Target, a bacterial DUF2203 domain-containing protein: MSKKRFTLTEARSLLPEVRRITAEASRTVDALVREIQSVSEDDSRRKALDREYAREVRTWAETIVALGCEVKGVFLVDFDNGQGYYCWKWPETDVDHFHGYEEGFGGRLRIN

Starting design, a 90-residue minibinder: MTLKEFLEIVKNRQFREFIKVELEELAPEAIKLIRKLKKKGLSKEEIFKKLKSRFSFFEAFLAEFSGTPGAEEFYDSFLRNLVEEVFEER

Predicted complex (target, then binder):
Amino acid sequence: MSKKRFTLTEARSLLPEVRRITAEASRTVDALVREIQSVSEDDSRRKALDREYAREVRTWAETIVALGCEVKGVFLVDFDNGQGYYCWKWPETDVDHFHGYEEGFGGRLRIN
Amino acid sequence: MTLKEFLEIVKNRQFREFIKVELEELAPEAIKLIRKLKKKGLSKEEIFKKLKSRFSFFEAFLAEFSGTPGAEEFYDSFLRNLVEEVFEER
């Protein structure tokens, strides 16, 4: 998988596709989380639900990476620009934040 | 095995930081449960089994993202170490 570097314009242009993919995944994951929370800790169905959850998150992550992005958490997407990351978190409507390679997603700052 | 050793065997390198972040978020929740159960008088082994049941989704997450059969062994060790740490508190 080749490493992609993005300008801000390129990241913003790709975002509708990233959002579409993430919106679909989030609906499935949200339904699974609700079901997991409704069963007891000892329920025999829990292992299968847990595996389905993990597989759906994995499928989302692989799809995002295939577009050239990096994943930094569940529904957290980074666009490498060579100096740091333009970053996006579901359900944000635009790519409006940036963080350095060392600062992590939690230290991100708004782009003006 | 240690967290560092486990992360080195994670075949999908772009997921190593993702896994690390998720484990670091899990640990405080696990510690809260361990403390509660210790106050109720449960043994280390009873607590470990409760942790495995309570956080079973995380074991599935590790297996899926690491691509290695060693994920269960690592996860068991990780949880047992948290139990030991709580029992060693002053």

The site combined a helical surface of the target with a nearby strand and loop. Helix 3 of the starting binder lay along target Asp50, Ala54, Val57 and Arg58, a mixture of charged and nonpolar residues, while Phe18 in binder helix 2 rested against target Val71, Gly73 and Val74. All structures and binding effects were computed rather than measured, and may be mistaken.

## Variant 1

For S53H, the predicted effect on binding was neutral. In binder helix 3, Ser53 only grazed target Glu41 and Arg46, whereas histidine packed against and hydrogen-bonded to both. These contacts brought no evident benefit, and the starting design remained the template.

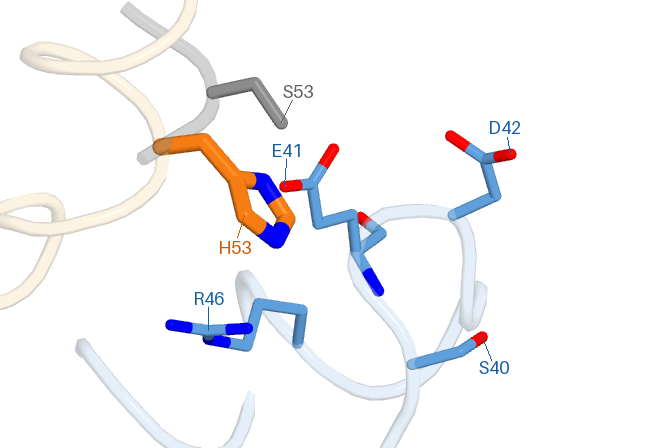
S53H beside target Glu41 and Arg46, with the old side chain in gray, the new one in orange and target residues in blue. Dashes in these pictures mark polar contacts in a single prediction; some don't hold up in repeat predictions, and the text doesn't count them.

## Variant 2

Carrying S53N, the modelled complex appeared about as stable as the template. Asparagine leaned on target Glu41 and made a backbone hydrogen bond to Arg46. Binder position 53 thus seemed tolerant of larger polar residues, but neither was retained.

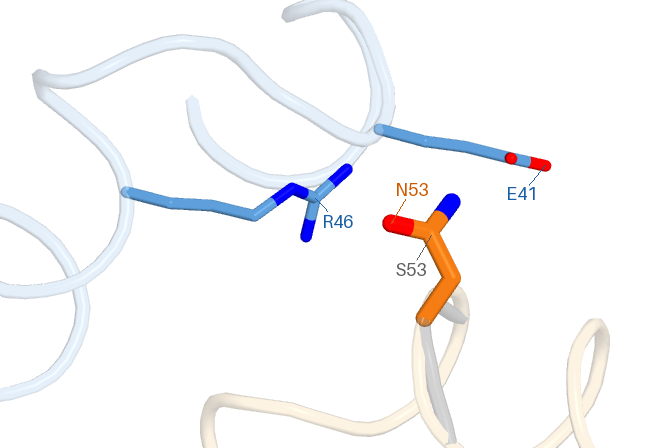
S53N near target Glu41 and Arg46, with the old binder overlaid on the new pose.

## Variant 3

Applied to the template, F57L+A60R+F65V was predicted to disfavor binding. In binder helix 3, Phe57 and Ala60 had contacted target Asp50, and Phe65 had covered target Val57 and Arg58. Shrinking both aromatic residues may have cost packing, but the variant could not be placed reliably.

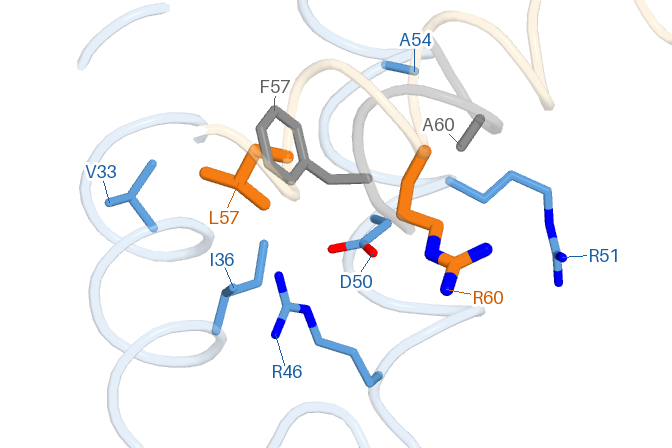
F57L and A60R with target Val33, Ile36, Asp50 and Ala54.

## Variant 4

Relative to the template, R54H was expected to bind far better. Arg54 in binder helix 3 had no persistent partner, whereas histidine packed against target Gln37 and hydrogen-bonded to it through both backbone and side chain. The compact polar ring probably suited this amide better than a long, flexible cation did. Binder Ser56 also gained packing against target Arg46. This variant became the template.

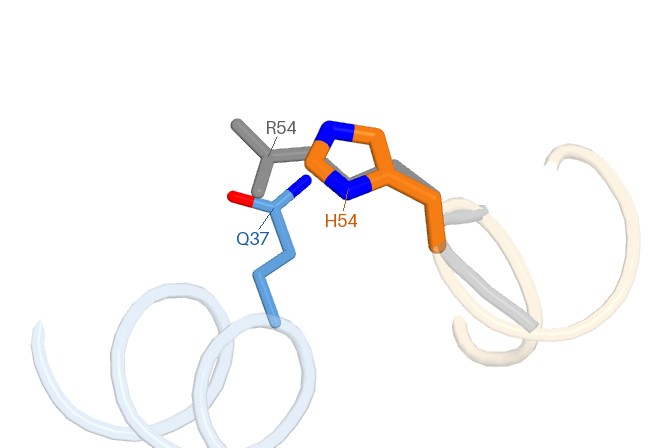
R54H beside target Gln37, with the old binder overlaid on the new pose.

## Variant 5

The computed verdict on E22F+K49Y+A60M was unfavorable. Replacing Glu22 in binder helix 2 removed packing at target Gly73 and Val74 and a hydrogen bond to the Val74 backbone. Binder Met60 reached target Lys47 and Arg51 as well as Asp50, while position 49 stayed unengaged. The pose shifted, and binder His54 traded its hydrogen bonds with target Gln37 for bonding to Glu41. No single substitution could be blamed.

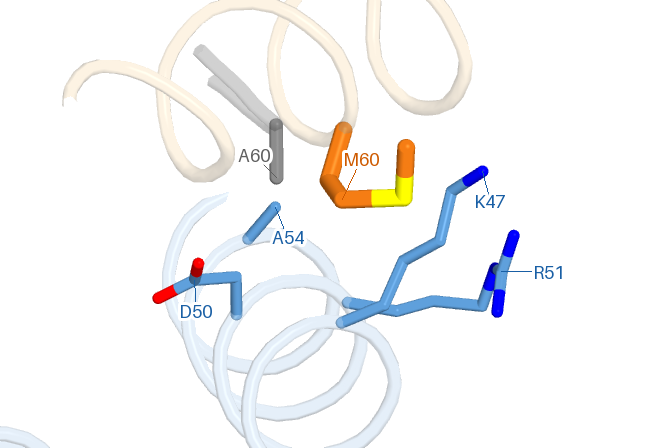
A60M among target Lys47, Asp50, Arg51 and Ala54.

## Variant 6

With F15G, the modelled complex appeared far less stable than the template. Phe15 in binder helix 2 had only brushed target Arg58. Glycine made no lasting contact, and binder Ser56 lost its packing against target Arg46. These small changes hardly explained the result; glycine may have destabilized the helix or removed internal support.

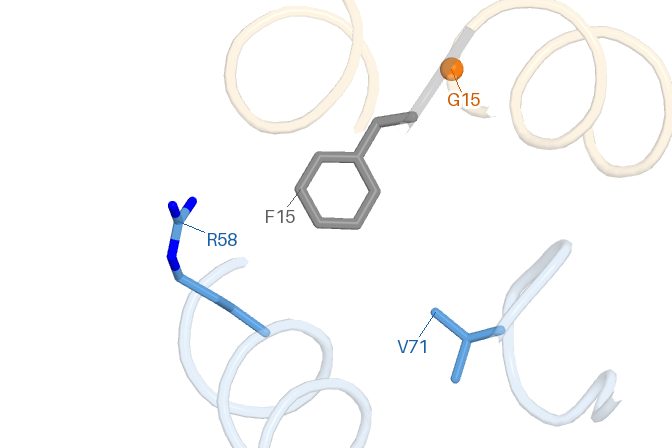
F15G near target Arg58 and Val71.

## Variant 7

F18L disfavored binding in the prediction. Leucine in binder helix 2 preserved the contacts with target Val71 through Val74 but no longer reached Val57. The larger phenylalanine ring apparently bridged the target's strand and helix better.

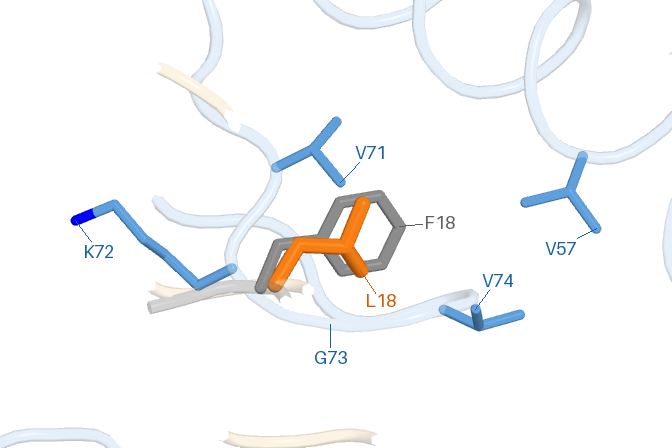
F18L with target Val57 and Val71 through Val74.

## Variant 8

Compared with the template, E24D+E25M+F57Y was predicted to bind better. Binder Tyr57 kept the phenylalanine's packing against target Val33, Ile36 and Tyr53 and its backbone hydrogen bond to Asp50. In binder helix 2, Glu25 had skimmed target Leu76 and Lys89, but neither Asp24 nor Met25 engaged the target steadily. The contacts did not explain the gain or single out its source. All three substitutions entered the template.

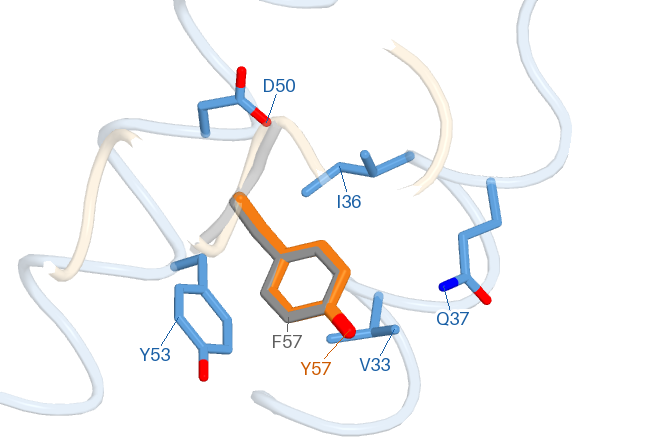
F57Y with target Val33, Ile36, Asp50 and Tyr53.

## Variant 9

For F61V, the predicted effect was unfavorable. Phe61 in binder helix 3 had lightly touched target Tyr53 and Ala54, whereas valine packed against both and Val57. The added contacts did not account for the decline, which might reflect valine's low helix propensity or lost packing within the binder.

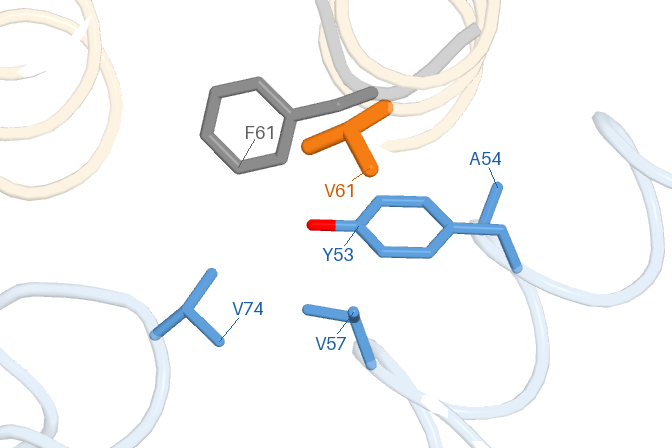
F61V near target Tyr53, Ala54 and Val57.

## Variant 10

Carrying E17M+E64L+F65I, the modelled complex appeared less stable than the template. Binder Glu17 and Glu64 had formed salt bridges with target Lys72 and Arg58, respectively, and their replacements offered only packing. Binder Ile65 scarcely reached target Arg58 and lost Val57. Both lost charge pairing and reduced nonpolar coverage could have contributed.

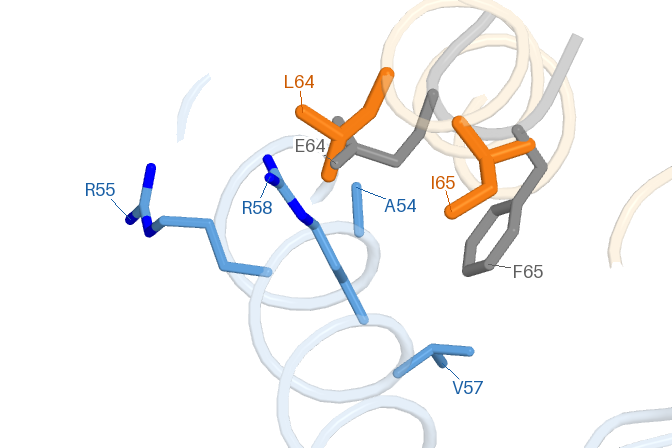
E64L and F65I with target Ala54, Arg55, Val57 and Arg58.

## Variant 11

Applied to the template, I31M was computed to be binding-neutral. Neither residue at this position in binder helix 2 held a target contact, consistent with a conservative exchange outside the interface. It was not retained.

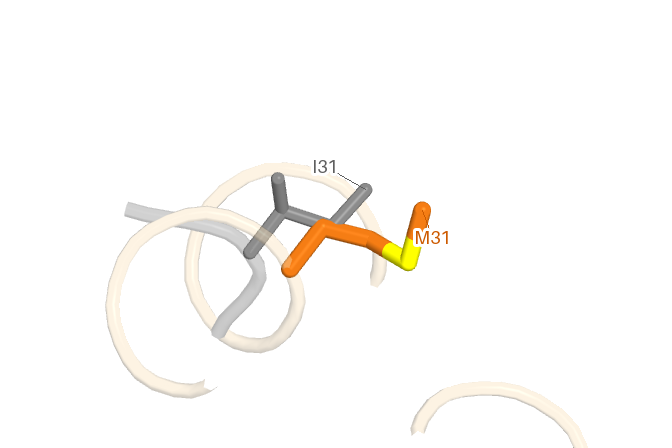
I31M, with no target residue close enough to be drawn.

## Variant 12

Relative to the template, F61V+N81V+V83I was expected to bind far worse. Binder Val61 again packed against target Tyr53, Ala54 and Val57, but binder His54 now lost its hold on target Gln37. Positions 81 and 83 in binder helix 4 had no stable target contacts before or after. Since F61V alone cost less, the added substitutions may have acted through the binder's fold.

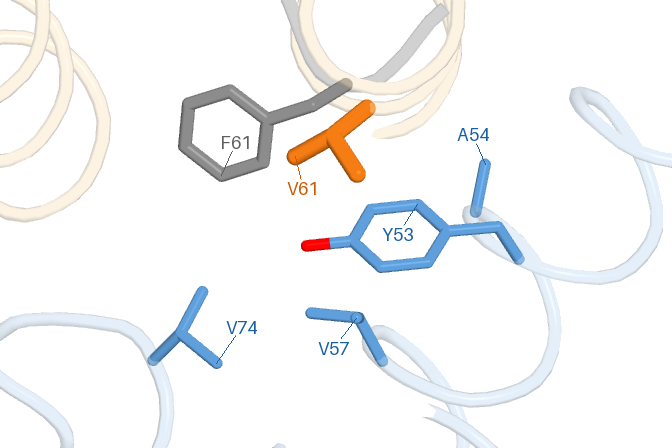
F61V with target Tyr53, Ala54, Val57 and Val74.

## Variant 13

The computed verdict on E22I+Y57F+F65N was strongly unfavorable, and no dependable pose emerged. Phenylalanine at binder position 57 had been accommodated earlier, so the likelier causes were removal of binder Glu22, which bonded to the target Val74 backbone, or binder Phe65, which covered target Val57 and Arg58.

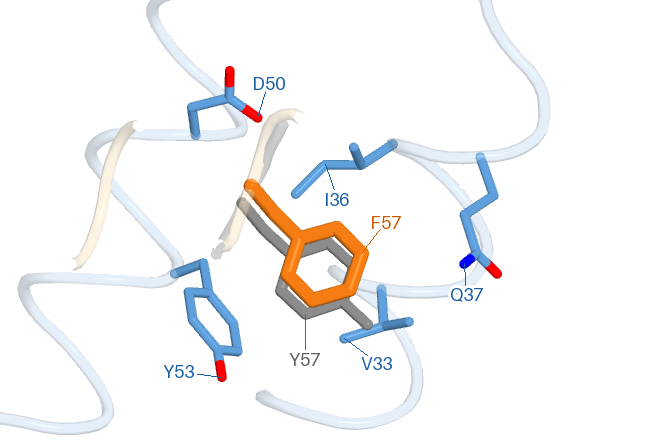
Y57F near target Val33, Ile36 and Tyr53.

## Variant 14

With E29K, the modelled complex appeared about as stable as the template. Position 29 in binder helix 2 had no persistent target partner with either charge, which probably explained its tolerance. The template was unchanged.

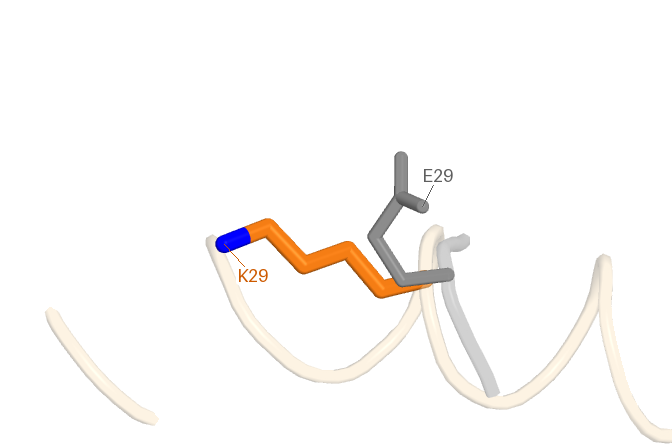
E29K, with no target residue near enough to show.

## Variant 15

H54F+S56Y+A60L was predicted to disfavor binding strongly. In binder helix 3, His54 had hydrogen-bonded to target Gln37 and Ser56 to target Arg46 and Asp50, while Ala60 sat against that aspartate. Bulkier, more hydrophobic residues plausibly fitted this polar patch poorly, although the pose was too uncertain to assign new contacts.

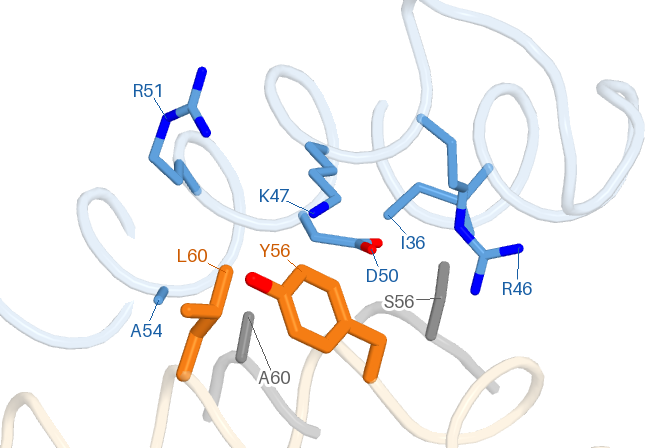
S56Y and A60L with target Arg46, Lys47, Asp50 and Arg51.

## Variant 16

Compared with the template, Y57A was predicted to bind far worse. Alanine kept the backbone hydrogen bond to target Asp50 but lost the packing against Val33, Ile36 and Tyr53. Binder Ser53 and His54 also lost their backbone hydrogen bonds to the target. The aromatic ring therefore seemed to fill a hydrophobic patch and steady its neighbors.

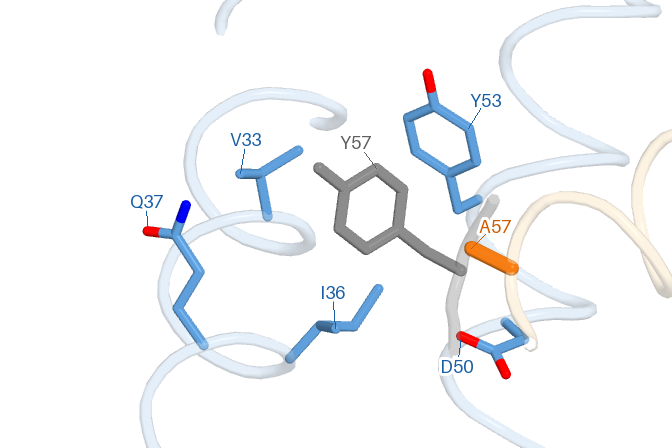
Y57A with target Val33, Ile36, Asp50 and Tyr53.

## Variant 17

For S53A+Y57R+F65S, the predicted effect was strongly unfavorable. Binder Arg57 still met target Ile36 and Tyr53 but lost Val33 and brought a charge to a largely nonpolar surface. Binder Ala53 only grazed target Glu41 and Arg46, Ser65 disengaged, and His54 no longer hydrogen-bonded to target Gln37. These losses along helix 3 could not be weighed separately.

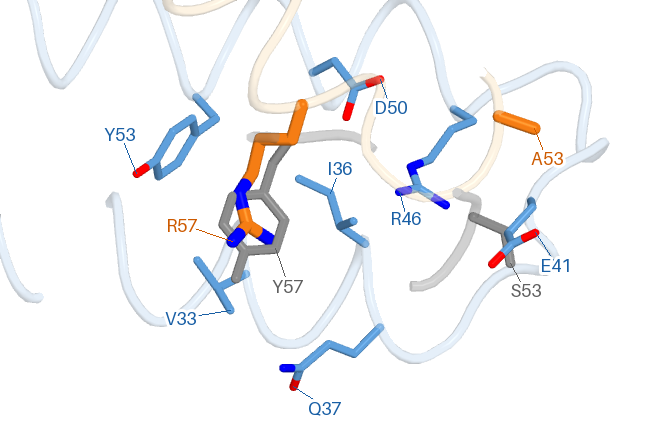
Y57R and S53A with target Val33, Ile36, Glu41, Arg46 and Tyr53.

## Variant 18

Carrying E17A+E22I+F55Q, the modelled complex appeared far less stable than the template. Binder Glu17 had paired with target Lys72, Glu22 had bonded to the target Val74 backbone, and Phe55 had brushed target Gln37. Losing the polar anchors of helix 2 was a plausible cause, but no reliable pose was available to support this.

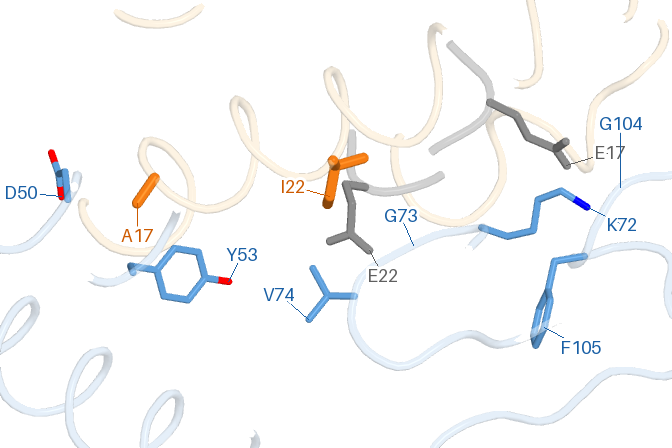
E22I and E17A with target Lys72, Gly73 and Val74.

## Final design and target preferences

The best design was variant 8, which carried E24D+E25M+R54H+F57Y. It was predicted to bind far better than the starting design, with a confidently modelled interface.

Final sequence: MTLKEFLEIVKNRQFREFIKVELDMLAPEAIKLIRKLKKKGLSKEEIFKKLKSHFSYFEAFLAEFSGTPGAEEFYDSFLRNLVEEVFEER

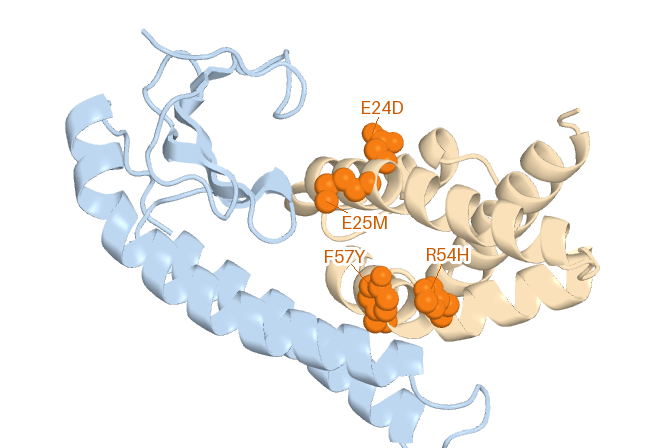
The final complex, with the target in pale blue, the binder in pale orange and side chains that differ from the start as orange spheres.

The predictions favored aromatic binder residues over the target's nonpolar patches: tyrosine or phenylalanine at position 57 against target Val33, Ile36 and Tyr53, and Phe18 against target Val71, Gly73 and Val74. Binder Phe65 over target Val57 and Arg58 also seemed useful, although it was changed only in combinations.

At the polar patch, the clearest predicted gain came from binder His54 facing target Gln37. Combined substitutions also suggested keeping binder Ser56 and Ala60 small beside target Asp50, and retaining glutamates at positions 17, 22 and 64 for target Lys72, the Val74 backbone and Arg58, respectively. Binder Lys50 formed a salt bridge with target Glu41 but was never varied.

The predictions disfavored shrinking the aromatic residues, including binder Phe15 and Phe61, which hardly touched the target, and disfavored combinations that replaced polar anchors with hydrophobic side chains. Additional contacts alone did not ensure better predicted binding.